# Tuning a helical minibinder against an AbiEii/AbiGii family toxin

The starting design is a 75-residue minibinder that lays its first helix across a nucleotidyl transferase AbiEii/AbiGii toxin family protein from the Patescibacteria group. The target sequence may represent just one domain of that protein.

Target: MDLVSLLKIVKRRLDKSSISYMVSGGIAVSFWGFPRTTHDINIVIEAEEKDKNKIIKLFEKDFYISDEAVEEAIKNRFTFNVIDNKSGLKIDFWLIKRDAFGKSEFSRKIRRKMFCENIYIISPEDLILCRLIGFEETKSDRLLQDAKSILQTSKVNMDYVKNWAEKQGTLEILNKLLK

Starting binder: MSEEEKILREALESLWELVLLLIMYLMFFMRMRKRTKDKKKKKKYKKLMKLVKKAQKEVQKYIKITKKELKEAQQ

The two are predicted to dock like this:
């Protein structure tokens, strides 16, 4: 099994269970920016504690999924992974944050045709903002380069990006990328 | 697992990553073709898309060969 086939399986199961999602991470960077390799799948979901057992049932038959990891991720708005037992390929699920940016970001997800499927994907503006926040936290050059790549290759609402970057304390970093 | 089997598994994984990269370049050139109003640039991006599709087909052939070799190494 490859990443594209895995993404299709996962997105179809999420659709069938009415769990709202959007693709983020390296696949989204390659979609909005300059294409580059990626090794795993990152999916942002909205879920509550009542959704825990539904999520586990979606994957438990053919994937490794930890009940405790899912429960903790939902409670703490964090991450859990799902591992395809046959290929060892990993999917990282992220719970959307309940703050104002998290709500805005998830509401602005975009439906696009990818891999012959209609897939929800993070907006280019919100992906830039996520990369800037991540760079501030980790100082990873990859995250900064991802943001720059999107700015160079996609048309973005700069007023929206600058407004959030100011609130998030990342406006200085953004301005350096624009020069 | 034998050394040969490990090498073939890594090669197969790398080939699948290359397929994904080629798909993303196809989508990138499609986007660039839509953005430009220059008729010459539209033709250039269409040619690049055809080249990417050809490369994707060749990589799929190598994936098939690598899968066959991996199956034989597992026997």
């Amino acid at each position: 099994m490859d990443l594209v086939s895995l993404l299709k399986i996962v997105k179809r199961r999420l659709d069938k269970s009415s769990i709202s999602y959007m693709v983020s991470g390296g696949i989204a960077v390659s979609f909005w920016g300059f294409p580059r390799t990626t090794h795993d799948i990152n999916i942002v979901i909205e879920a509550e504690e009542k959704d825990k057992n539904k999520i586990i049932k979606l994957f438990e038959k053919d994937f490794y999924i930890s009940d405790e990891a899912v429960e903790e991720a939902i409670k703490n708005r964090f991450t859990f992974n799902v591992i395809d037992n046959k290929s060892g390929l990993k999917i990282d699920f992220w719970l959307i944050k309940r703050d104002a940016f998290g709500k805005s970001e998830f509401s602005r997800k975009i439906r696009r045709k990818m891999f012959c499927e209609n897939i929800y994907i993070i907006s280019p503006e919100d992906l830039i903002l996520c990369r800037l926040i991540g760079f501030e936290e980790t100082k990873s050059d990859r995250l900064l380069q991802d943001a720059k790549s999107i700015l160079q290759t996609s048309k973005v609402n700069m007023d929206y990006v600058k407004n959030w970057a100011e609130k998030q304390g990342t406006l200085e970093i953004l301005n350096k990328l624009l020069k | 697992m034998s050394e040969e089997e490990k090498i073939l598994r890594e090669a197969l994984e790398s080939l699948w990553e290359l397929v994904l990269l080629l798909i993303m370049y196809l989508m990138f050139f499609m986007r660039m073709r839509k953005r430009t109003k220059d008729k010459k640039k539209k033709k250039k991006y269409k040619k690049l898309m055809k080249l990417v599709k050809k490369a994707q087909k060749e990589v799929q052939k190598y994936i098939k060969i690598t899968k066959k070799e991996l199956k034989e190494a597992q026997q």

The center of the site is a target helix carrying S30, F31 and W32, followed by a loop from G33 to H39. Binder L21, M24, Y25 and F28 gather around target P35 in that loop, while binder L20, I23 and M27 cover a neighboring patch that includes target M114 and F115. At one end, binder W16 rests on target D2 and binder E17 hydrogen-bonds to target H39. At the other, binder R31 bonds to the backbone of target F31 and G33, and binder R35 to that of target T153.

All structures and binding effects here come from computed models of the complex and their scoring, not from experiments. Each variant is compared with the parent sequence, the best design up to that point, and mutations always refer to the binder.

## The side facing target F31 and T153

The first variant, M27I/R35Q, scores above the starting design. Binder I27 keeps the methionine's contact with target F31 but gives up M114, and binder Q35 only grazes target T153, where the arginine made a hydrogen bond. Meanwhile, binder R31 gains a bond to that same T153 backbone. This handover may help, although the two mutations cannot be judged separately. Both enter the parent sequence.

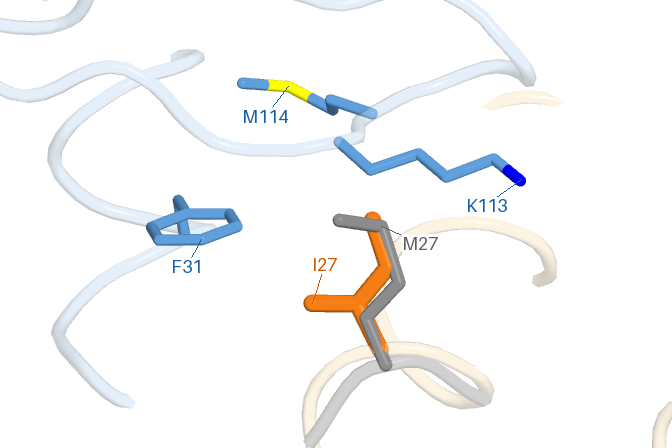
M27I beside target F31, K113 and M114, with the old side chain in gray, the new one in orange and target residues in blue. The close-ups each come from a single predicted structure, whose polar contacts are dashed; the text counts only contacts that most of the models share.

With F28N, the modelled interface deteriorates sharply. In the parent sequence, binder F28 lies against target F34, P35 and T153, linking two loops. Asparagine is smaller and polar, and probably cannot replace that broad nonpolar surface. The variant has no reliable placement on the target, so F28 stays.

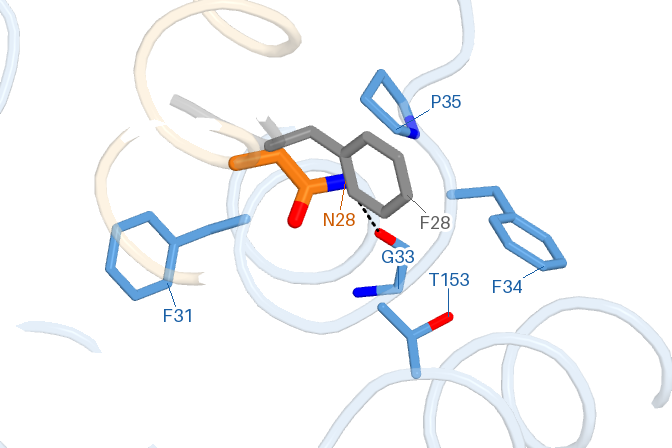
F28N with target F31, G33, F34, P35 and T153.

## The H39 edge and the second helix

E17D leaves predicted binding about the same. Binder E17 hydrogen-bonds to target H39, whereas aspartate, one carbon shorter, merely brushes T37 and H39. Binder L20 also loses contact with target L3. The hydrogen bond seems to be worth little, perhaps because water can substitute for it. The parent sequence keeps E17.

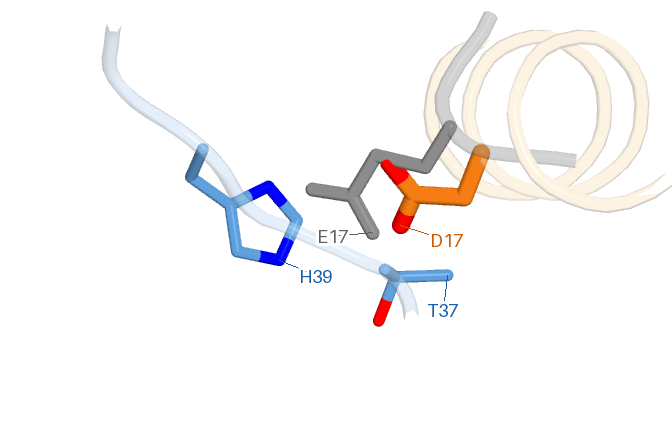
E17D near target T37 and H39.

L51A also scores level with the parent sequence. Position 51 lies in the binder's second helix, where neither leucine nor alanine makes a lasting contact with the target. An unchanged result fits that location, and the mutation is not adopted.

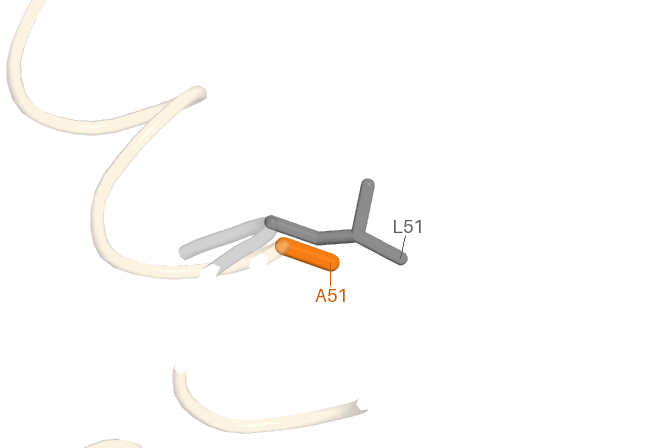
L51A, with no target residue near enough to be drawn.

## The central patch around target P35

Predicted binding is far weaker for F28W/R31I, which is discarded. By now, binder R31 packs against target W32 and hydrogen-bonds to target S154 and the backbone of F31, W32, G33 and T153. Backbone carbonyls at the end of a helix are good partners for arginine, and an isoleucine side chain cannot donate to them. Tryptophan may also be too bulky for the space binder F28 fills. The models give no dependable pose, and either mutation could be responsible.

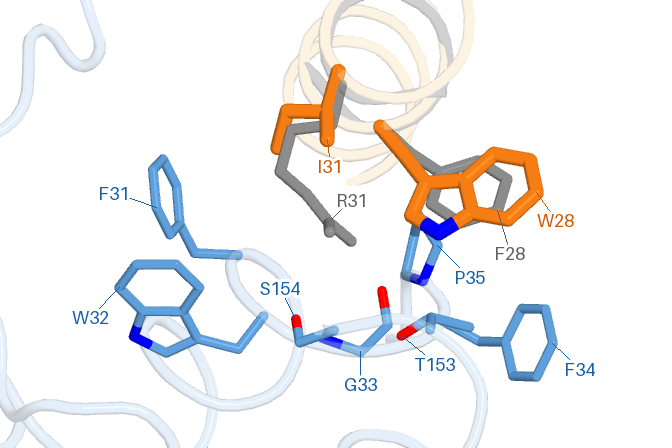
F28W/R31I, laid onto the parent's pose, with target F31, W32, G33, F34, P35, T153 and S154.

M24W/R31M likewise scores far below the parent sequence and is dropped. Binder M24 normally fits among target S30, F31, P35 and F115, where a large, rigid indole might be hard to accommodate. Methionine at binder position 31 has length but lacks arginine's hydrogen-bond donors. Again the binder finds no convincing position, and the two effects remain entangled.

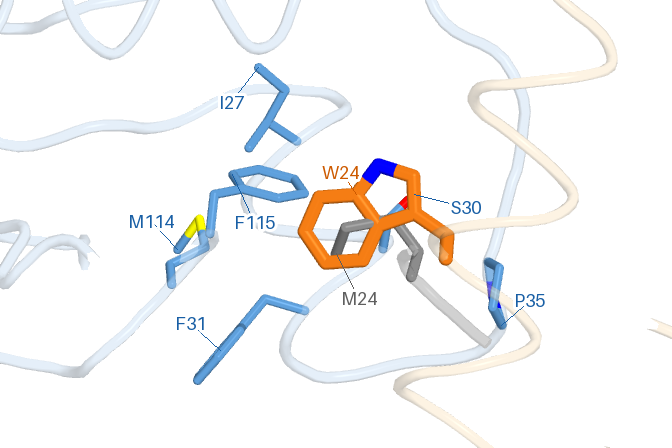
M24W among target I27, S30, F31, P35, M114 and F115.

For L20F/Y25F, the modelled interaction gets stronger. Binder L20 touched target L3 and F115; phenylalanine keeps these and extends to target I27, S30, T37 and T38, suggesting that leucine left room unfilled. Binder F25, lacking the tyrosine hydroxyl, stays on target P35 and adds F34. Binder L21 also picks up target T37. Broader packing is a plausible explanation, though neither mutation is tested alone. Both are carried forward.

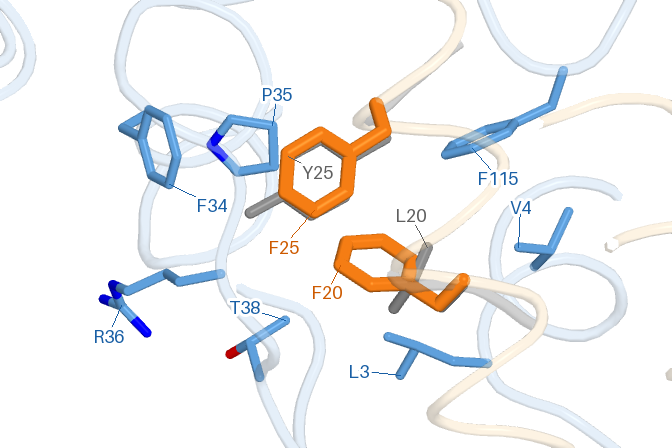
L20F/Y25F with target L3, V4, F34, P35, R36, T38 and F115.

## The backbone from target F31 to G33

R31K makes predicted binding weaker. Lysine preserves the positive charge but, of the arginine's contacts, retains only the bond to the backbone of target F31. Binder M32 also loses its contact with target T153. Because this mutation comes alone, it suggests that charge is not enough: arginine's flat guanidinium group can serve several acceptors spread across both target segments. R31 is retained.

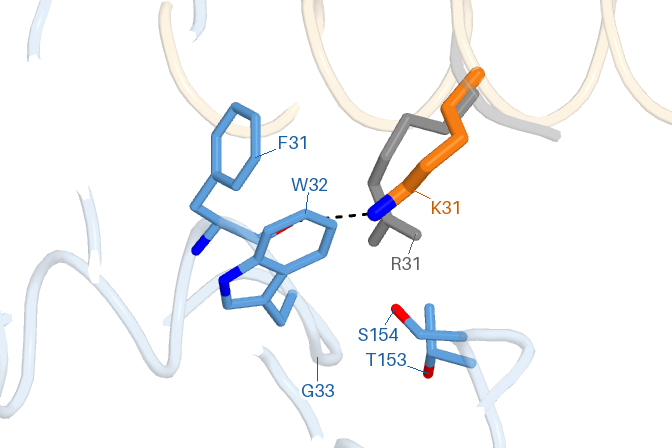
R31K with target F31, W32, G33, T153 and S154.

The modelled interface deteriorates greatly with L21Q/R31L, and neither mutation is kept. Binder L21 had packed along target P35, R36 and T37, and glutamine makes that surface more polar. Leucine at binder position 31 cannot form the arginine's hydrogen bonds. With no trustworthy pose to inspect, the share due to L21Q is unknown.

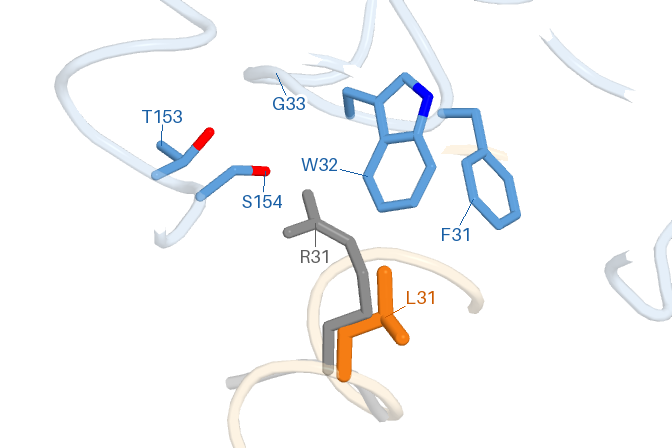
R31L, with the variant laid onto the parent's pose, beside target F31, W32, G33, T153 and S154.

## From the target's N-terminus to F115 and T153

V19N scores above the parent sequence and is carried forward. Neither valine nor asparagine at this first-helix position touches the target consistently. The one gain is nearby, where binder W16 now packs against target M1. A small shift of the helix is conceivable, but the contacts do not really explain the result.

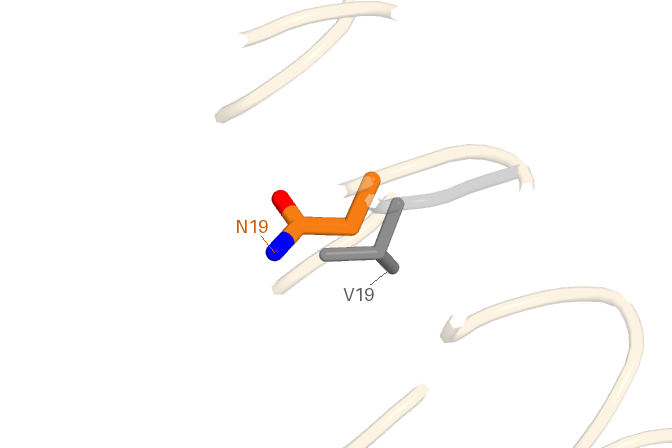
V19N, with no target residue close enough to appear.

Predicted binding holds steady with E17D/M24F. Binder E17 now rests on target T37, as does the aspartate. Binder F24 keeps the methionine's partners, target S30, F31, P35 and F115, and adds M114, but binder F20 loses F115. The pocket apparently accepts a ring, perhaps by trading one contact for another. The parent sequence stays as it is.

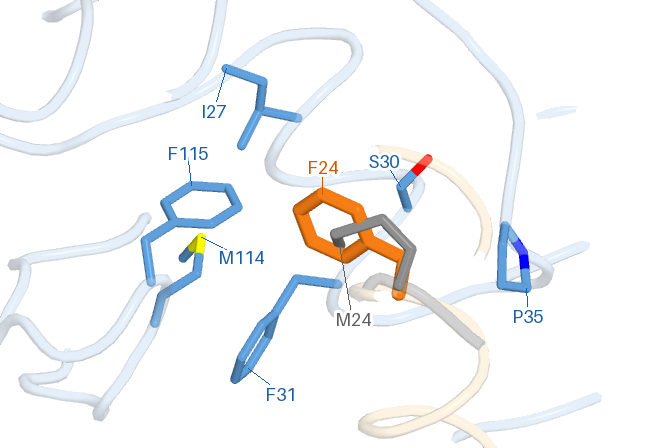
M24F among target I27, S30, F31, P35, M114 and F115.

E13Q/E17D makes no appreciable difference to the modelled interaction and is set aside. Binder position 13 has no persistent target contact whether charged or neutral, and either acid at position 17 packs on target T37.

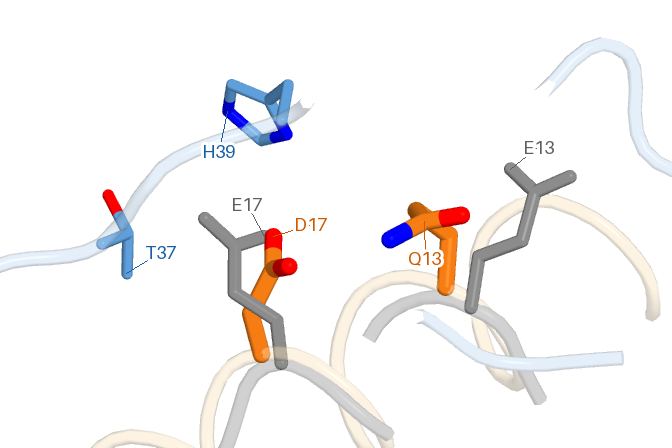
E13Q/E17D, with target T37 and H39.

With R31L/M32V, the modelled interaction gets much weaker. Binder L31 only skims target F31, with none of the arginine's hydrogen bonds, and the shorter binder V32 no longer holds the methionine's contact with target T153. Both losses may contribute, although the result fits the decline in every variant that replaces R31. The pair is not adopted.

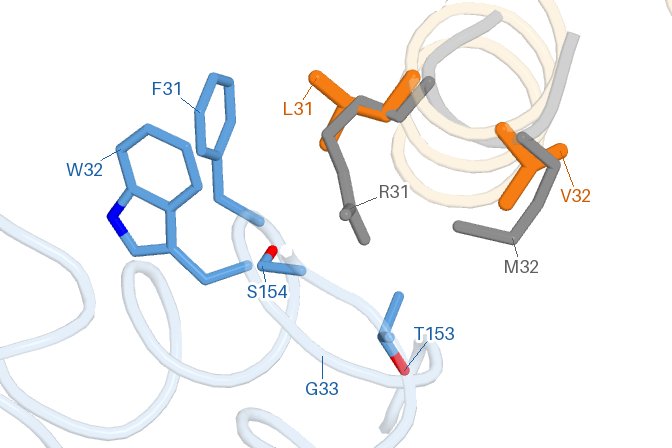
R31L/M32V beside target F31, W32, G33, T153 and S154.

E17D/L51A scores about the same as the parent sequence, matching each mutation alone, and is not kept. Binder D17 maintains the contact with target T37, while position 51 remains away from the target.

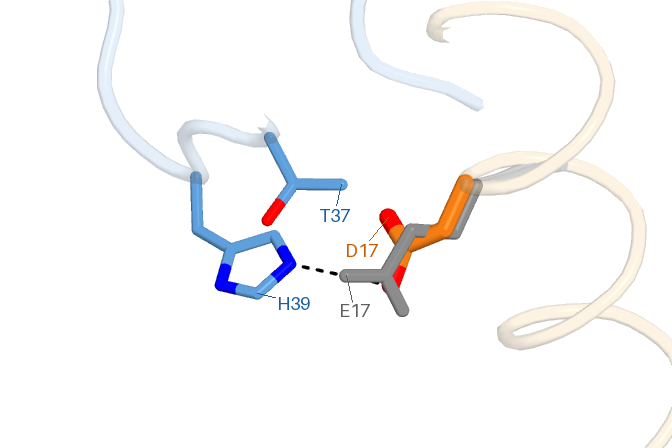
E17D from the E17D/L51A variant, near target T37 and H39.

For E17D/I23D, the modelled interface is essentially no better or worse. Binder D17 again rests on target T37, and binder D23 touches target F115 as the isoleucine did, while binder F25 loses target F34. Tolerance of a charge beside an aromatic ring suggests that position 23 is partly exposed to solvent. The parent sequence is unchanged.

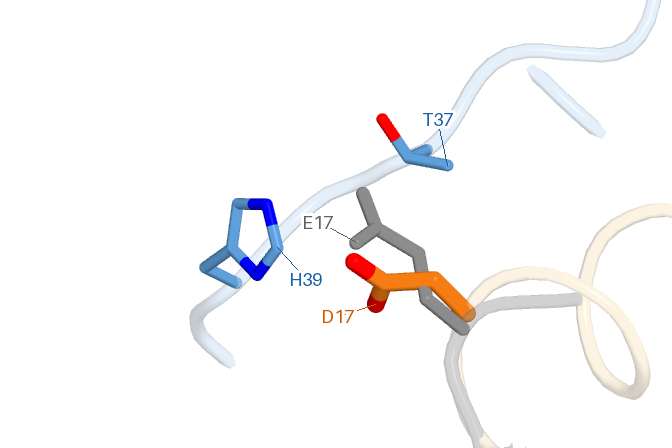
E17D from the E17D/I23D variant, near target T37 and H39.

## The whole interface

The best design is the V19N variant, which carries V19N/L20F/Y25F/M27I/R35Q relative to the start. It scores far above the starting design, and its interface is predicted with confidence. In this model, binder Q35 hydrogen-bonds to the backbone of target T153.

Final binder: MSEEEKILREALESLWELNFLLIMFLIFFMRMRKQTKDKKKKKKYKKLMKLVKKAQKEVQKYIKITKKELKEAQQ

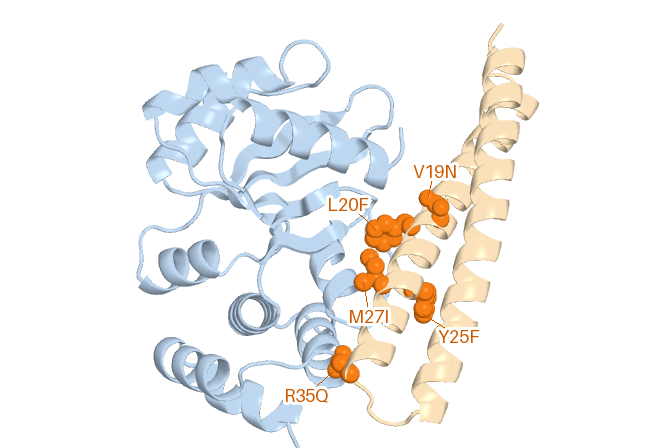
The final complex, with the target in pale blue, the binder in pale orange and the side chains that differ from the start as orange spheres.

The predictions favor a nonpolar helix face with a precise polar anchor. That anchor is arginine at binder position 31, bonding to the target backbone at F31 to G33 and T153, and to S154. Phenylalanine is favored at binder position 28, against target F34, P35 and T153. Binder position 24 takes methionine or phenylalanine between target F31, P35 and F115.

Phenylalanines at binder positions 20 and 25 are favored as a pair, extending the packing toward target L3, T38 and F34. Binder I27 with Q35 is also supported only as a pair, and N19 helps for unclear reasons. Binder positions 13, 17, 23 and 51 tolerate the substitutions tried.

The models argue most clearly against replacing binder R31, even with lysine, and against a small polar residue such as asparagine at 28. Tryptophan at binder position 24 or 28, glutamine at 21 and valine at 32 deserve caution, but each appears only alongside the loss of R31, so its own cost is unknown.